# Antibody contacts with ribosomal protein uS15

The target was uS15, a small ribosomal subunit protein from Ureaplasma urealyticum serovar 10. The binder, an antibody Fv, addressed a largely helical site with adjoining loops.

Target sequence: MAVSKQQKHDLTVKFGGSASNTGKTEVQVAILSAEIDSLTTHMIENKKDKASKRGLYKKVAQRKKLLSYLQRVDIERYRALIKELNLRG

Starting Fv: VH: EVKLVESGGGLVKPGGSLKLSCAASGFTFSNYLMSWVRQTPEKRLEWVVSITPKGNTHYLDSVKGRFTVSRDNARNILYLQMTSLRSEDTAMYFCARFNIYETEGPWGYDVWGAGTSVTVSS VL: DVLMTQTPLSLPVSLGDQASISCRSSQTVDESGILTTVDWFLQKPGQSPKLLIYKVSNRASGVPDRFSGSGSGTDFTLKISRVEAEDLGVYYCFQWSPDSSTFGGGTKLEIK

The two are predicted to dock like this:
Amino acid sequence: MAVSKQQKHDLTVKFGGSASNTGKTEVQVAILSAEIDSLTTHMIENKKDKASKRGLYKKVAQRKKLLSYLQRVDIERYRALIKELNLRG
Amino acid sequence: EVKLVESGGGLVKPGGSLKLSCAASGFTFSNYLMSWVRQTPEKRLEWVVSITPKGNTHYLDSVKGRFTVSRDNARNILYLQMTSLRSEDTAMYFCARFNIYETEGPWGYDVWGAGTSVTVSS
Amino acid sequence: DVLMTQTPLSLPVSLGDQASISCRSSQTVDESGILTTVDWFLQKPGQSPKLLIYKVSNRASGVPDRFSGSGSGTDFTLKISRVEAEDLGVYYCFQWSPDSSTFGGGTKLEIK
């Protein structure tokens, strides 16, 4: 249901190059994407859970801000991340 | 290879019953929302019913009470039990997988079977 | 329920032409895009529908870049920059949400 501590660790290593690189934009986007997938699965099963719906849309907005920032400051990192996560541009 | 194969279609009289099956392979069936979509002789596409991984269902209003969807996650089979069939139920019935995992490819009905034909006629 | 109105019903073209197909929803489609989508399908004769465009503008795997989708709110468009013979068939727009799954009436793309 929620993204586990181990899953966050694995994403931090994959996108940050080390377990300590939790602040890197790509790491934050990857963790948010996993959380969004988890909440989307929850919402398909629980259509009337308004609190979880609000939480899902908040995470989508947070990810959008991070992606917009990355696109502005480093277009090549942005393109690589979009491709790796199979996100729409 | 991701594959969906429908069966169980046929000719039936109004008021009759029919059970459709869809055999799934090449993916983790139990993780996916599955749906039946039908195509009328006029070529209109109409969503009929969905069933979630946990078994929650949602039906087209005109089939509620007459159609029952179910899934066997151990055998990777989706079913549609149809009863009280009407001429308006005549269609090609497709089994479709709905991908909800944004990070894994195309969101939506990304895999369809070839369909099984149902004809309801006097 | 959301109604999807698709125009034109028939679109005769010459090979190499640009084609444009319109779809209008009866309710605003949420542009955040996570729990809602507008998709396009192509159905070639004798085949099942094939996902062409998802979430308004994203091409599905293997779809040529001559296909593009756009739109927001209630108005959505599919464009084909140069029609090829393999593009002929019936195109359907489709709206999905947890509460609604509705296809447009279809547009037959055919040689004039």

Numbering is sequential along each chain rather than by an antibody scheme, and residues without a heavy-chain or light-chain label belong to the target. All structures and outcomes came from prediction, and real binding may differ.

Initially, CDR-H2 met target Glu45, CDR-H3 spanned Asp37 to Ile44 and reached Arg63, CDR-L1 lay around Leu56 and Tyr57, and CDR-L3 met Ile44 and Lys47. Each mutant was made from, and compared with, the current lead.

## CDR-L1 and the tip of CDR-H3

Threonine in place of light-chain Leu35 gave a poorer predicted binder. The leucine had nestled among target Met43, Lys53, Leu56 and Tyr57. The mutant could not be placed reliably, perhaps because a short, polar side chain could not fill this largely nonpolar patch.

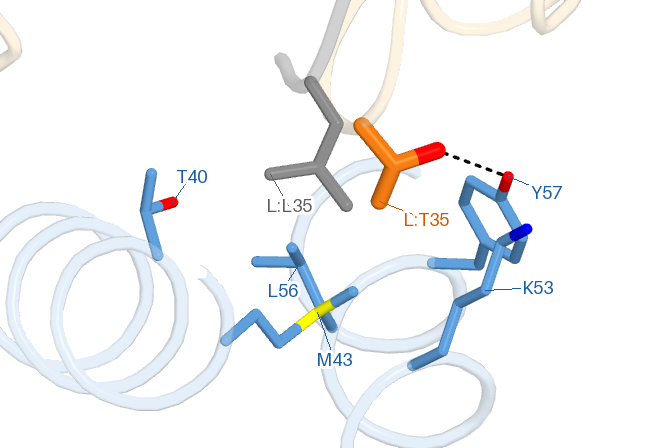
Threonine (orange) in place of light-chain Leu35 (gray), with target Met43, Lys53, Leu56 and Tyr57 in blue. Each close-up shows one of several predicted models, with close polar atoms joined by dashes; the description keeps to bonds found in a majority of the models.

A mutant with methionine, proline and leucine in place of heavy-chain Glu102, Thr103 and Gly105, plus arginine in place of light-chain Ser32, scored below the current lead. Its pose was uncertain. The replacements removed side chains that had formed a salt bridge with Arg63 and a hydrogen bond with Asp37, although no single cause was isolated.

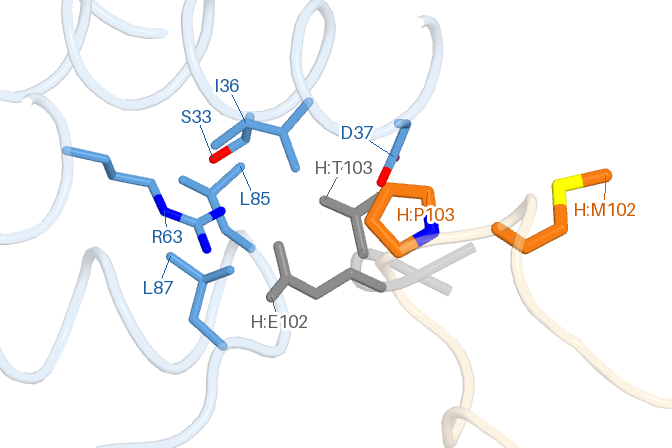
Methionine and proline in place of heavy-chain Glu102 and Thr103, laid onto the earlier pose near target Asp37 and Arg63.

## CDR-L3 and the Tyr57 edge

Leucine in place of light-chain Pro98 made a far better predicted binder, which became the current lead. The proline had engaged only Lys47. Leucine kept that contact and its backbone hydrogen bond while extending to Met43 and Ile44, so the gain probably came from covering more hydrophobic surface.

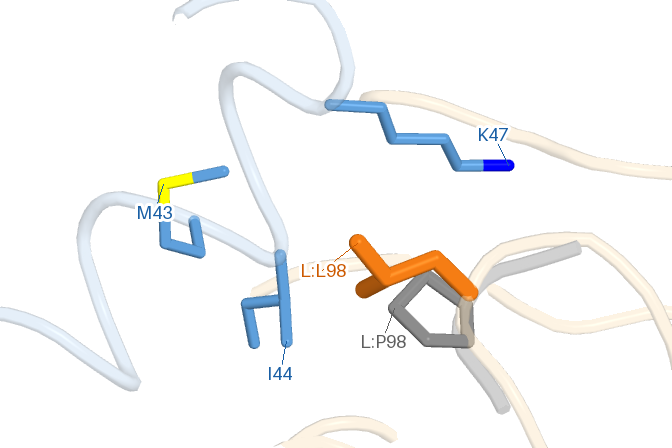
Leucine in place of light-chain Pro98, beside target Met43, Ile44 and Lys47.

Phenylalanine in place of light-chain Ser32 was predicted to be very harmful. The serine had only grazed Tyr57, whereas the ring lay against Tyr57 and Ala61. These added contacts did not explain the loss.

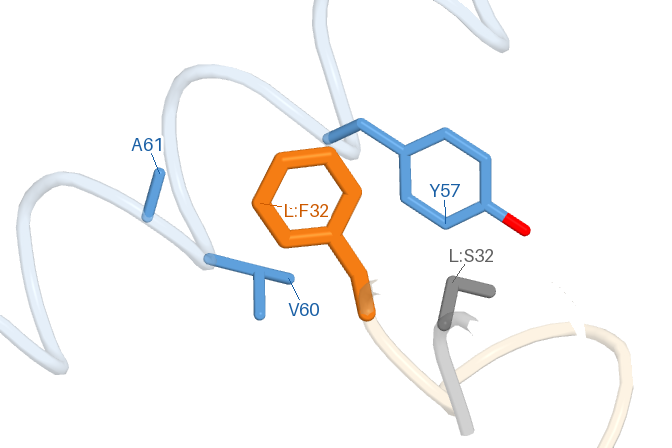
Phenylalanine in place of light-chain Ser32, with target Tyr57, Val60 and Ala61.

## Heavy-chain loops and the Thr40 to Glu45 stretch

Tyrosine in place of heavy-chain Trp107 was predicted to be harmless but offered no gain, and the current lead stayed. Either ring merely brushed Thr40, suggesting that the larger one had contributed little extra.

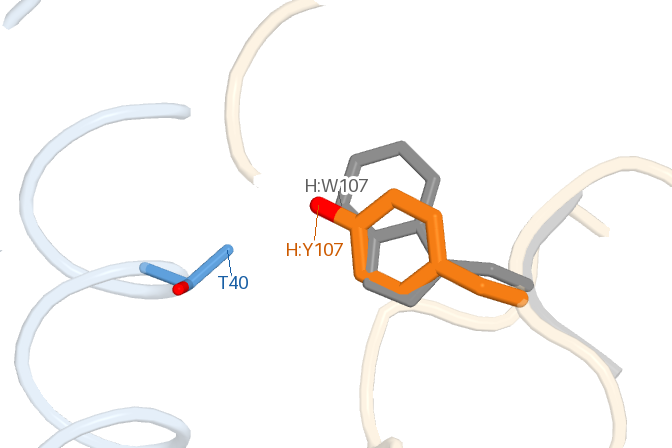
Tyrosine in place of heavy-chain Trp107, near target Thr40.

Serines in place of heavy-chain Asn56 and Gly105, with tyrosines in place of light-chain Asn58 and Trp96, scored far below the current lead. Heavy-chain Ser56 still hydrogen-bonded to the Glu45 side chain but no longer to its backbone, and light-chain Tyr96 scarcely reached Ile44, against which the tryptophan had rested. Either loss may have mattered.

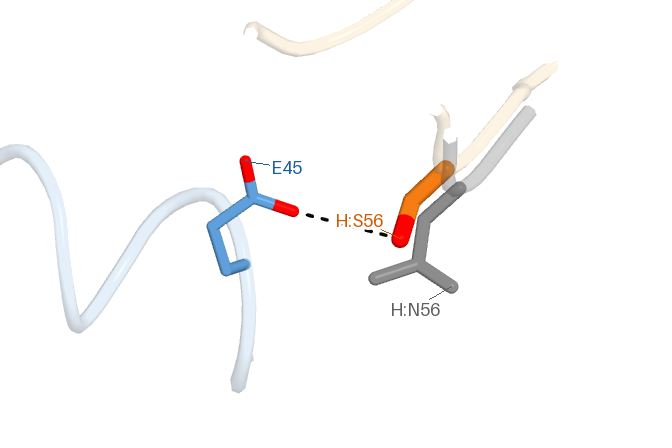
Serine in place of heavy-chain Asn56, beside target Glu45.

Leucines in place of heavy-chain Thr52 and Ile100, with phenylalanines in place of heavy-chain Glu104 and light-chain Trp96, were far inferior by the score. No dependable pose emerged. Leucine could not donate the threonine's hydrogen bond to Glu45, and three of the replacements altered residues lying on Ile44, possibly disturbing the fit there.

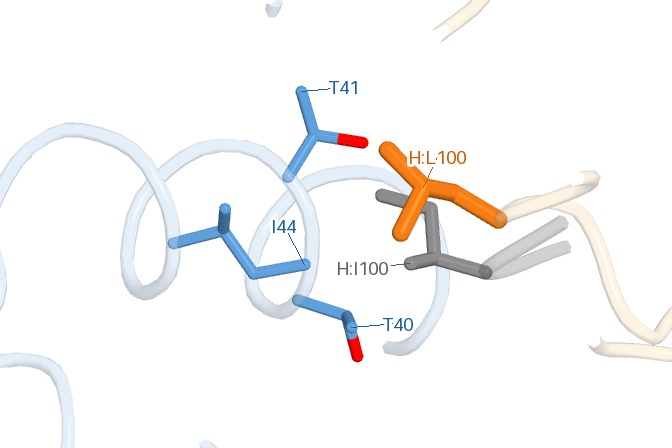
Leucine in place of heavy-chain Ile100, with target Thr40, Thr41 and Ile44.

A much poorer predicted binder resulted from tyrosine, arginine and asparagine in place of heavy-chain Leu33, Thr52 and Tyr101, together with glutamate in place of light-chain Leu98. Its placement was also unresolved. Putting a charge where leucine had covered Met43 and Ile44 was one plausible cost, and crowding by the larger tyrosine and arginine was another.

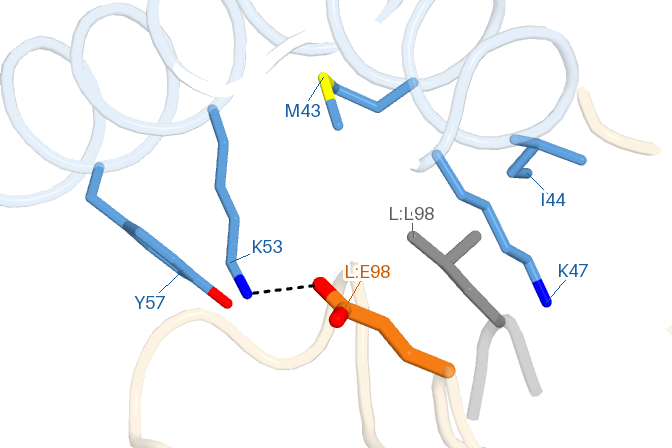
Glutamate in place of light-chain Leu98, with target Met43, Ile44 and Lys47.

Leucine, asparagine, isoleucine and tyrosine in place of heavy-chain Pro53, Ile100, Glu104 and Trp107 scored above the current lead, and all were carried forward. Heavy-chain Leu53 gained a backbone hydrogen bond to Glu45, a bond that proline's nitrogen cannot donate. Heavy-chain Asn100 hydrogen-bonded to Thr41 while staying against Thr40 and Ile44, and the CDR-H3 backbone gained bonds to Asn86. These polar contacts may have outweighed losses on the light chain. The tyrosine had been neutral alone, and heavy-chain Ile104 made no lasting contact.

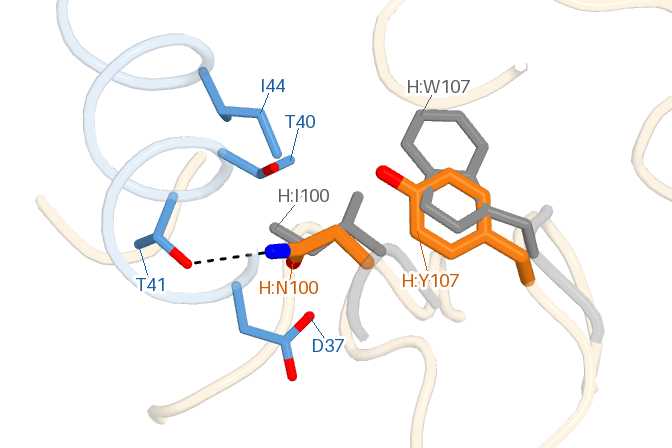
Asparagine and tyrosine in place of heavy-chain Ile100 and Trp107, near target Thr40, Thr41 and Ile44.

Phenylalanine and proline in place of heavy-chain Leu53 and Asn100, with phenylalanine and leucine in place of light-chain Ser32 and Gly33, were predicted to be helpful, and this mutant became the current lead. Heavy-chain Phe53 spread across Thr41, Ile44 and Glu45 while keeping the backbone bond. Heavy-chain Pro100 gave up the hydrogen bond to Thr41 but lay against that residue and Ile44, and heavy-chain Leu33 and Phe98 also closed onto Ile44. Fuller burial of Ile44 was a possible explanation.

Light-chain Leu33 stayed clear of the target, while light-chain Phe32 now met Tyr57 and Val60. That phenylalanine had been very harmful alone, so either its setting had changed or the other replacements offset it.

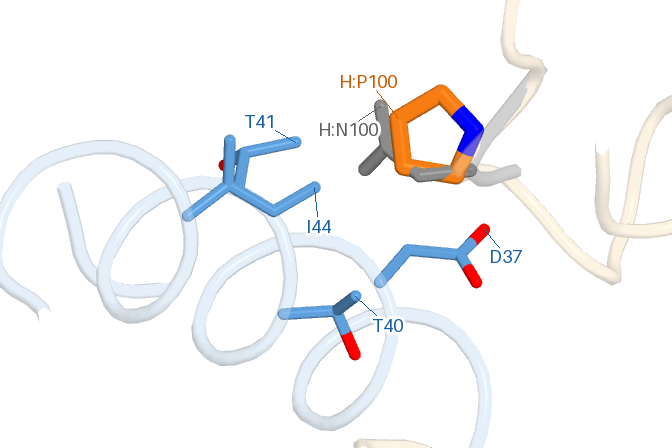
Proline in place of heavy-chain Asn100, with target Thr41 and Ile44.

## The Lys47 and Arg63 flanks

Isoleucine in place of light-chain Leu98 scored about level with the current lead and was not adopted. It held Ile44 and Lys47 but lost Met43 and the backbone hydrogen bond, suggesting that an aliphatic group on Ile44 was the more important feature.

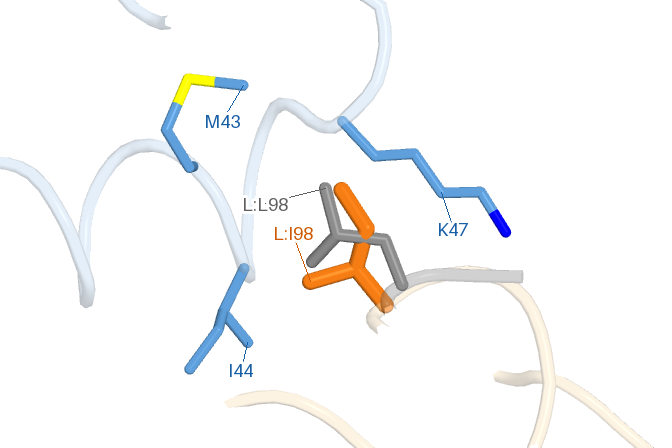
Isoleucine in place of light-chain Leu98, with target Met43, Ile44 and Lys47.

Tyrosine in place of heavy-chain Glu102 was inferior by the score. The ring reached Ile36 and Val60 and removed a negative charge close to Asp37, but the salt bridge to Arg63 and the backbone bond to Asn86 disappeared. Those polar contacts were apparently worth more, consistent with the earlier methionine-containing mutant.

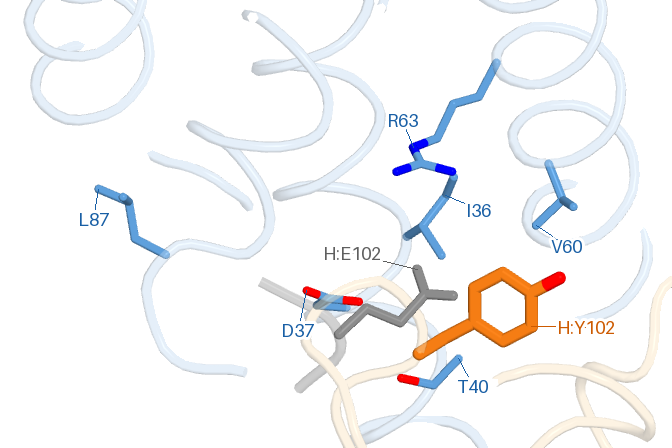
Tyrosine in place of heavy-chain Glu102, with target Ile36, Asp37, Val60 and Arg63.

With aspartate in place of light-chain Lys55, the mutant scored far below the current lead. The lysine had sat near the like-charged Arg63, yet aspartate formed no steady contact in return. Packing was lost elsewhere, at Ile36, Ile44 and Tyr57, so the lysine may have helped to position neighboring loops.

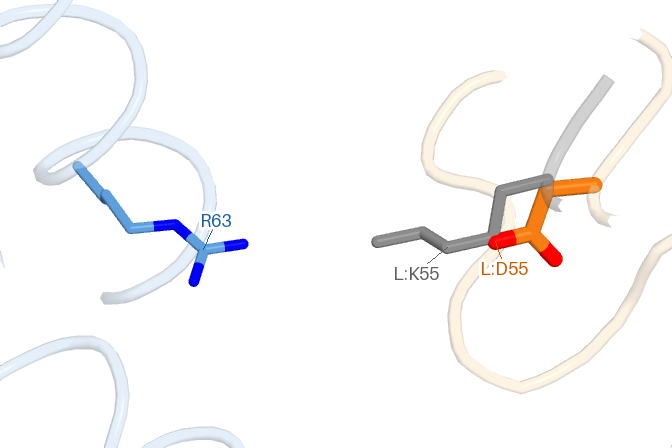
Aspartate in place of light-chain Lys55, near target Arg63.

## Loops across the Ile44 and Tyr57 surfaces

Valine, tyrosine, proline and serine in place of heavy-chain Leu33, Phe53, Asn56 and Gly105 were predicted to be very harmful. The pose shifted. Valine hardly reached Ile44, tyrosine retained only packing with Glu45, proline lost the hydrogen bond to Glu45, and serine lost the backbone bond to Asn86. The damage could not be assigned to one replacement.

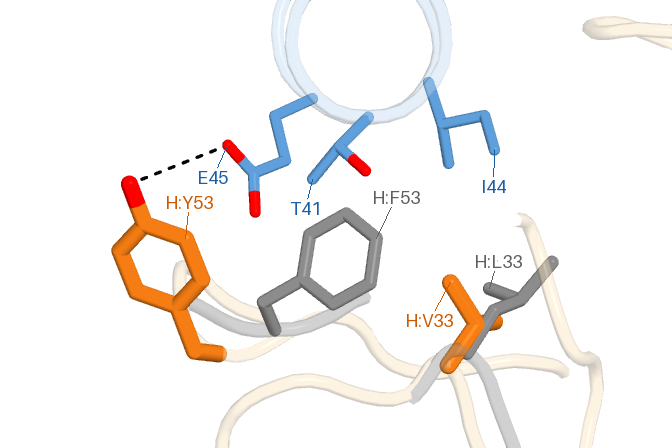
Tyrosine and valine in place of heavy-chain Phe53 and Leu33, with target Thr41, Ile44 and Glu45.

Phenylalanine, isoleucine and alanine in place of heavy-chain Leu33, Tyr101 and Gly105, plus alanine in place of light-chain Asp30, gave a far poorer predicted binder. The phenylalanine stayed on Ile44, but isoleucine kept Asp37 without Thr41. The alanines lost the hydrogen bonds to Asn86 and Tyr57, respectively. Heavy-chain Phe53 and Pro100 also left Ile44, suggesting a general loosening.

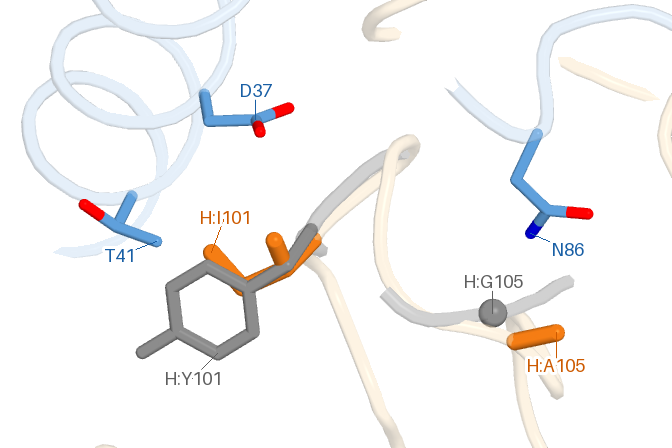
Isoleucine and alanine in place of heavy-chain Tyr101 and Gly105, with target Asp37, Thr41 and Asn86.

Phenylalanine and serine in place of heavy-chain Tyr101 and Tyr107, with glycine and phenylalanine in place of light-chain Phe32 and Leu35, were greatly inferior by the score. The binder moved, and light-chain Phe35 lay on Thr40 and Ile44 instead of the patch around Leu56. Light-chain Gly32 exchanged Tyr57 and Val60 for a backbone bond to Arg63, while the heavy-chain replacements lost Thr41 and Thr40. Like the earlier threonine, phenylalanine seemed a poor match for the leucine's site, although here it was not tested alone.

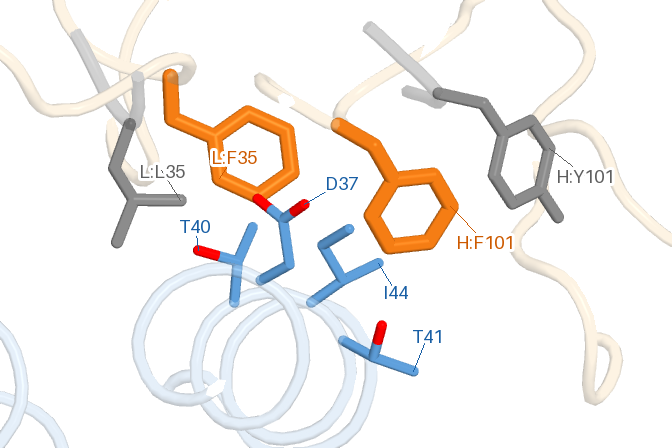
Phenylalanines in place of light-chain Leu35 and heavy-chain Tyr101, with the old binder laid onto the new pose near target Asp37, Thr40, Thr41 and Ile44.

The mutant with phenylalanine in place of heavy-chain Gly105 and valine, proline and serine in place of light-chain Glu31, Ile34 and Arg59 fell far below the current lead in score. Phenylalanine rested against Asn86 without glycine's backbone bond, and proline kept Ile36 and Leu56 but traded Tyr57 for Val60. Valine and serine made no lasting contact. CDR-H3 lost contacts with Thr41 and Ile44, which may have contributed.

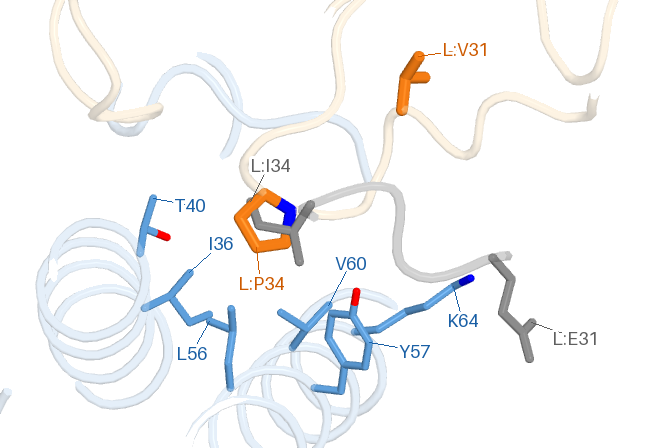
Proline and valine in place of light-chain Ile34 and Glu31, with target Ile36, Leu56, Tyr57, Val60 and Lys64.

Tyrosines in place of heavy-chain Thr52 and Lys54, tryptophan in place of heavy-chain His58 and aspartate in place of light-chain Asn58 were together predicted to be harmful. Both tyrosines lay against Glu45, but the hydrogen bonds from those positions vanished. Tryptophan only skimmed Lys47, and aspartate traded a bond to the Gly89 backbone for contact with Arg88. Aromatic bulk apparently did not repay the lost polar contacts.

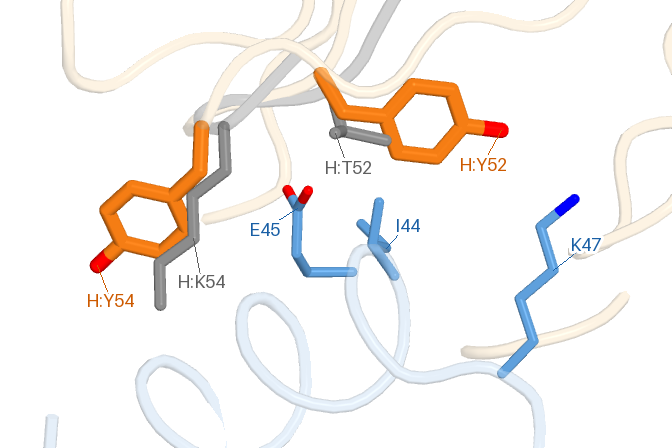
Tyrosines in place of heavy-chain Thr52 and Lys54, with target Ile44, Glu45 and Lys47.

## The interface as a whole

The best design was far superior to the start by the score and had a confidently modelled interface. Its new residues were heavy-chain Phe53, Pro100, Ile104 and Tyr107 and light-chain Phe32, Leu33 and Leu98.

Final Fv: VH: EVKLVESGGGLVKPGGSLKLSCAASGFTFSNYLMSWVRQTPEKRLEWVVSITFKGNTHYLDSVKGRFTVSRDNARNILYLQMTSLRSEDTAMYFCARFNPYETIGPYGYDVWGAGTSVTVSS VL: DVLMTQTPLSLPVSLGDQASISCRSSQTVDEFLILTTVDWFLQKPGQSPKLLIYKVSNRASGVPDRFSGSGSGTDFTLKISRVEAEDLGVYYCFQWSLDSSTFGGGTKLEIK

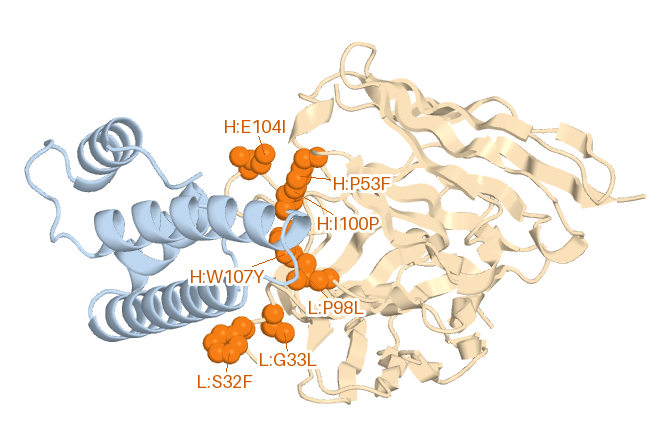
The final complex, with the target pale blue, the binder pale orange and side chains that differ from the start as orange spheres.

The predictions favored nonpolar cover for target Ile44. The clearest support was for leucine or isoleucine at light-chain position 98, with heavy-chain Leu33, Phe53, Phe98 and Pro100 completing the enclosure. The patch around Met43, Leu56 and Tyr57 suited light-chain Leu35.

Around this core, the predictions favored polar partners: heavy-chain Glu102 for Arg63 and, on evidence from combined replacements, small hydrogen-bonding side chains at heavy-chain positions 52 and 56 for Glu45, heavy-chain Thr103 for Asp37 and light-chain Asp30 for Tyr57. Every mutant lacking heavy-chain Gly105, whose backbone came to bond with Asn86, scored lower, though each carried other replacements too.

The predictions argued against trading these polar contacts for bulk, putting a short polar residue at light-chain position 35, or reversing the charge of light-chain Lys55 merely because it lay near Arg63.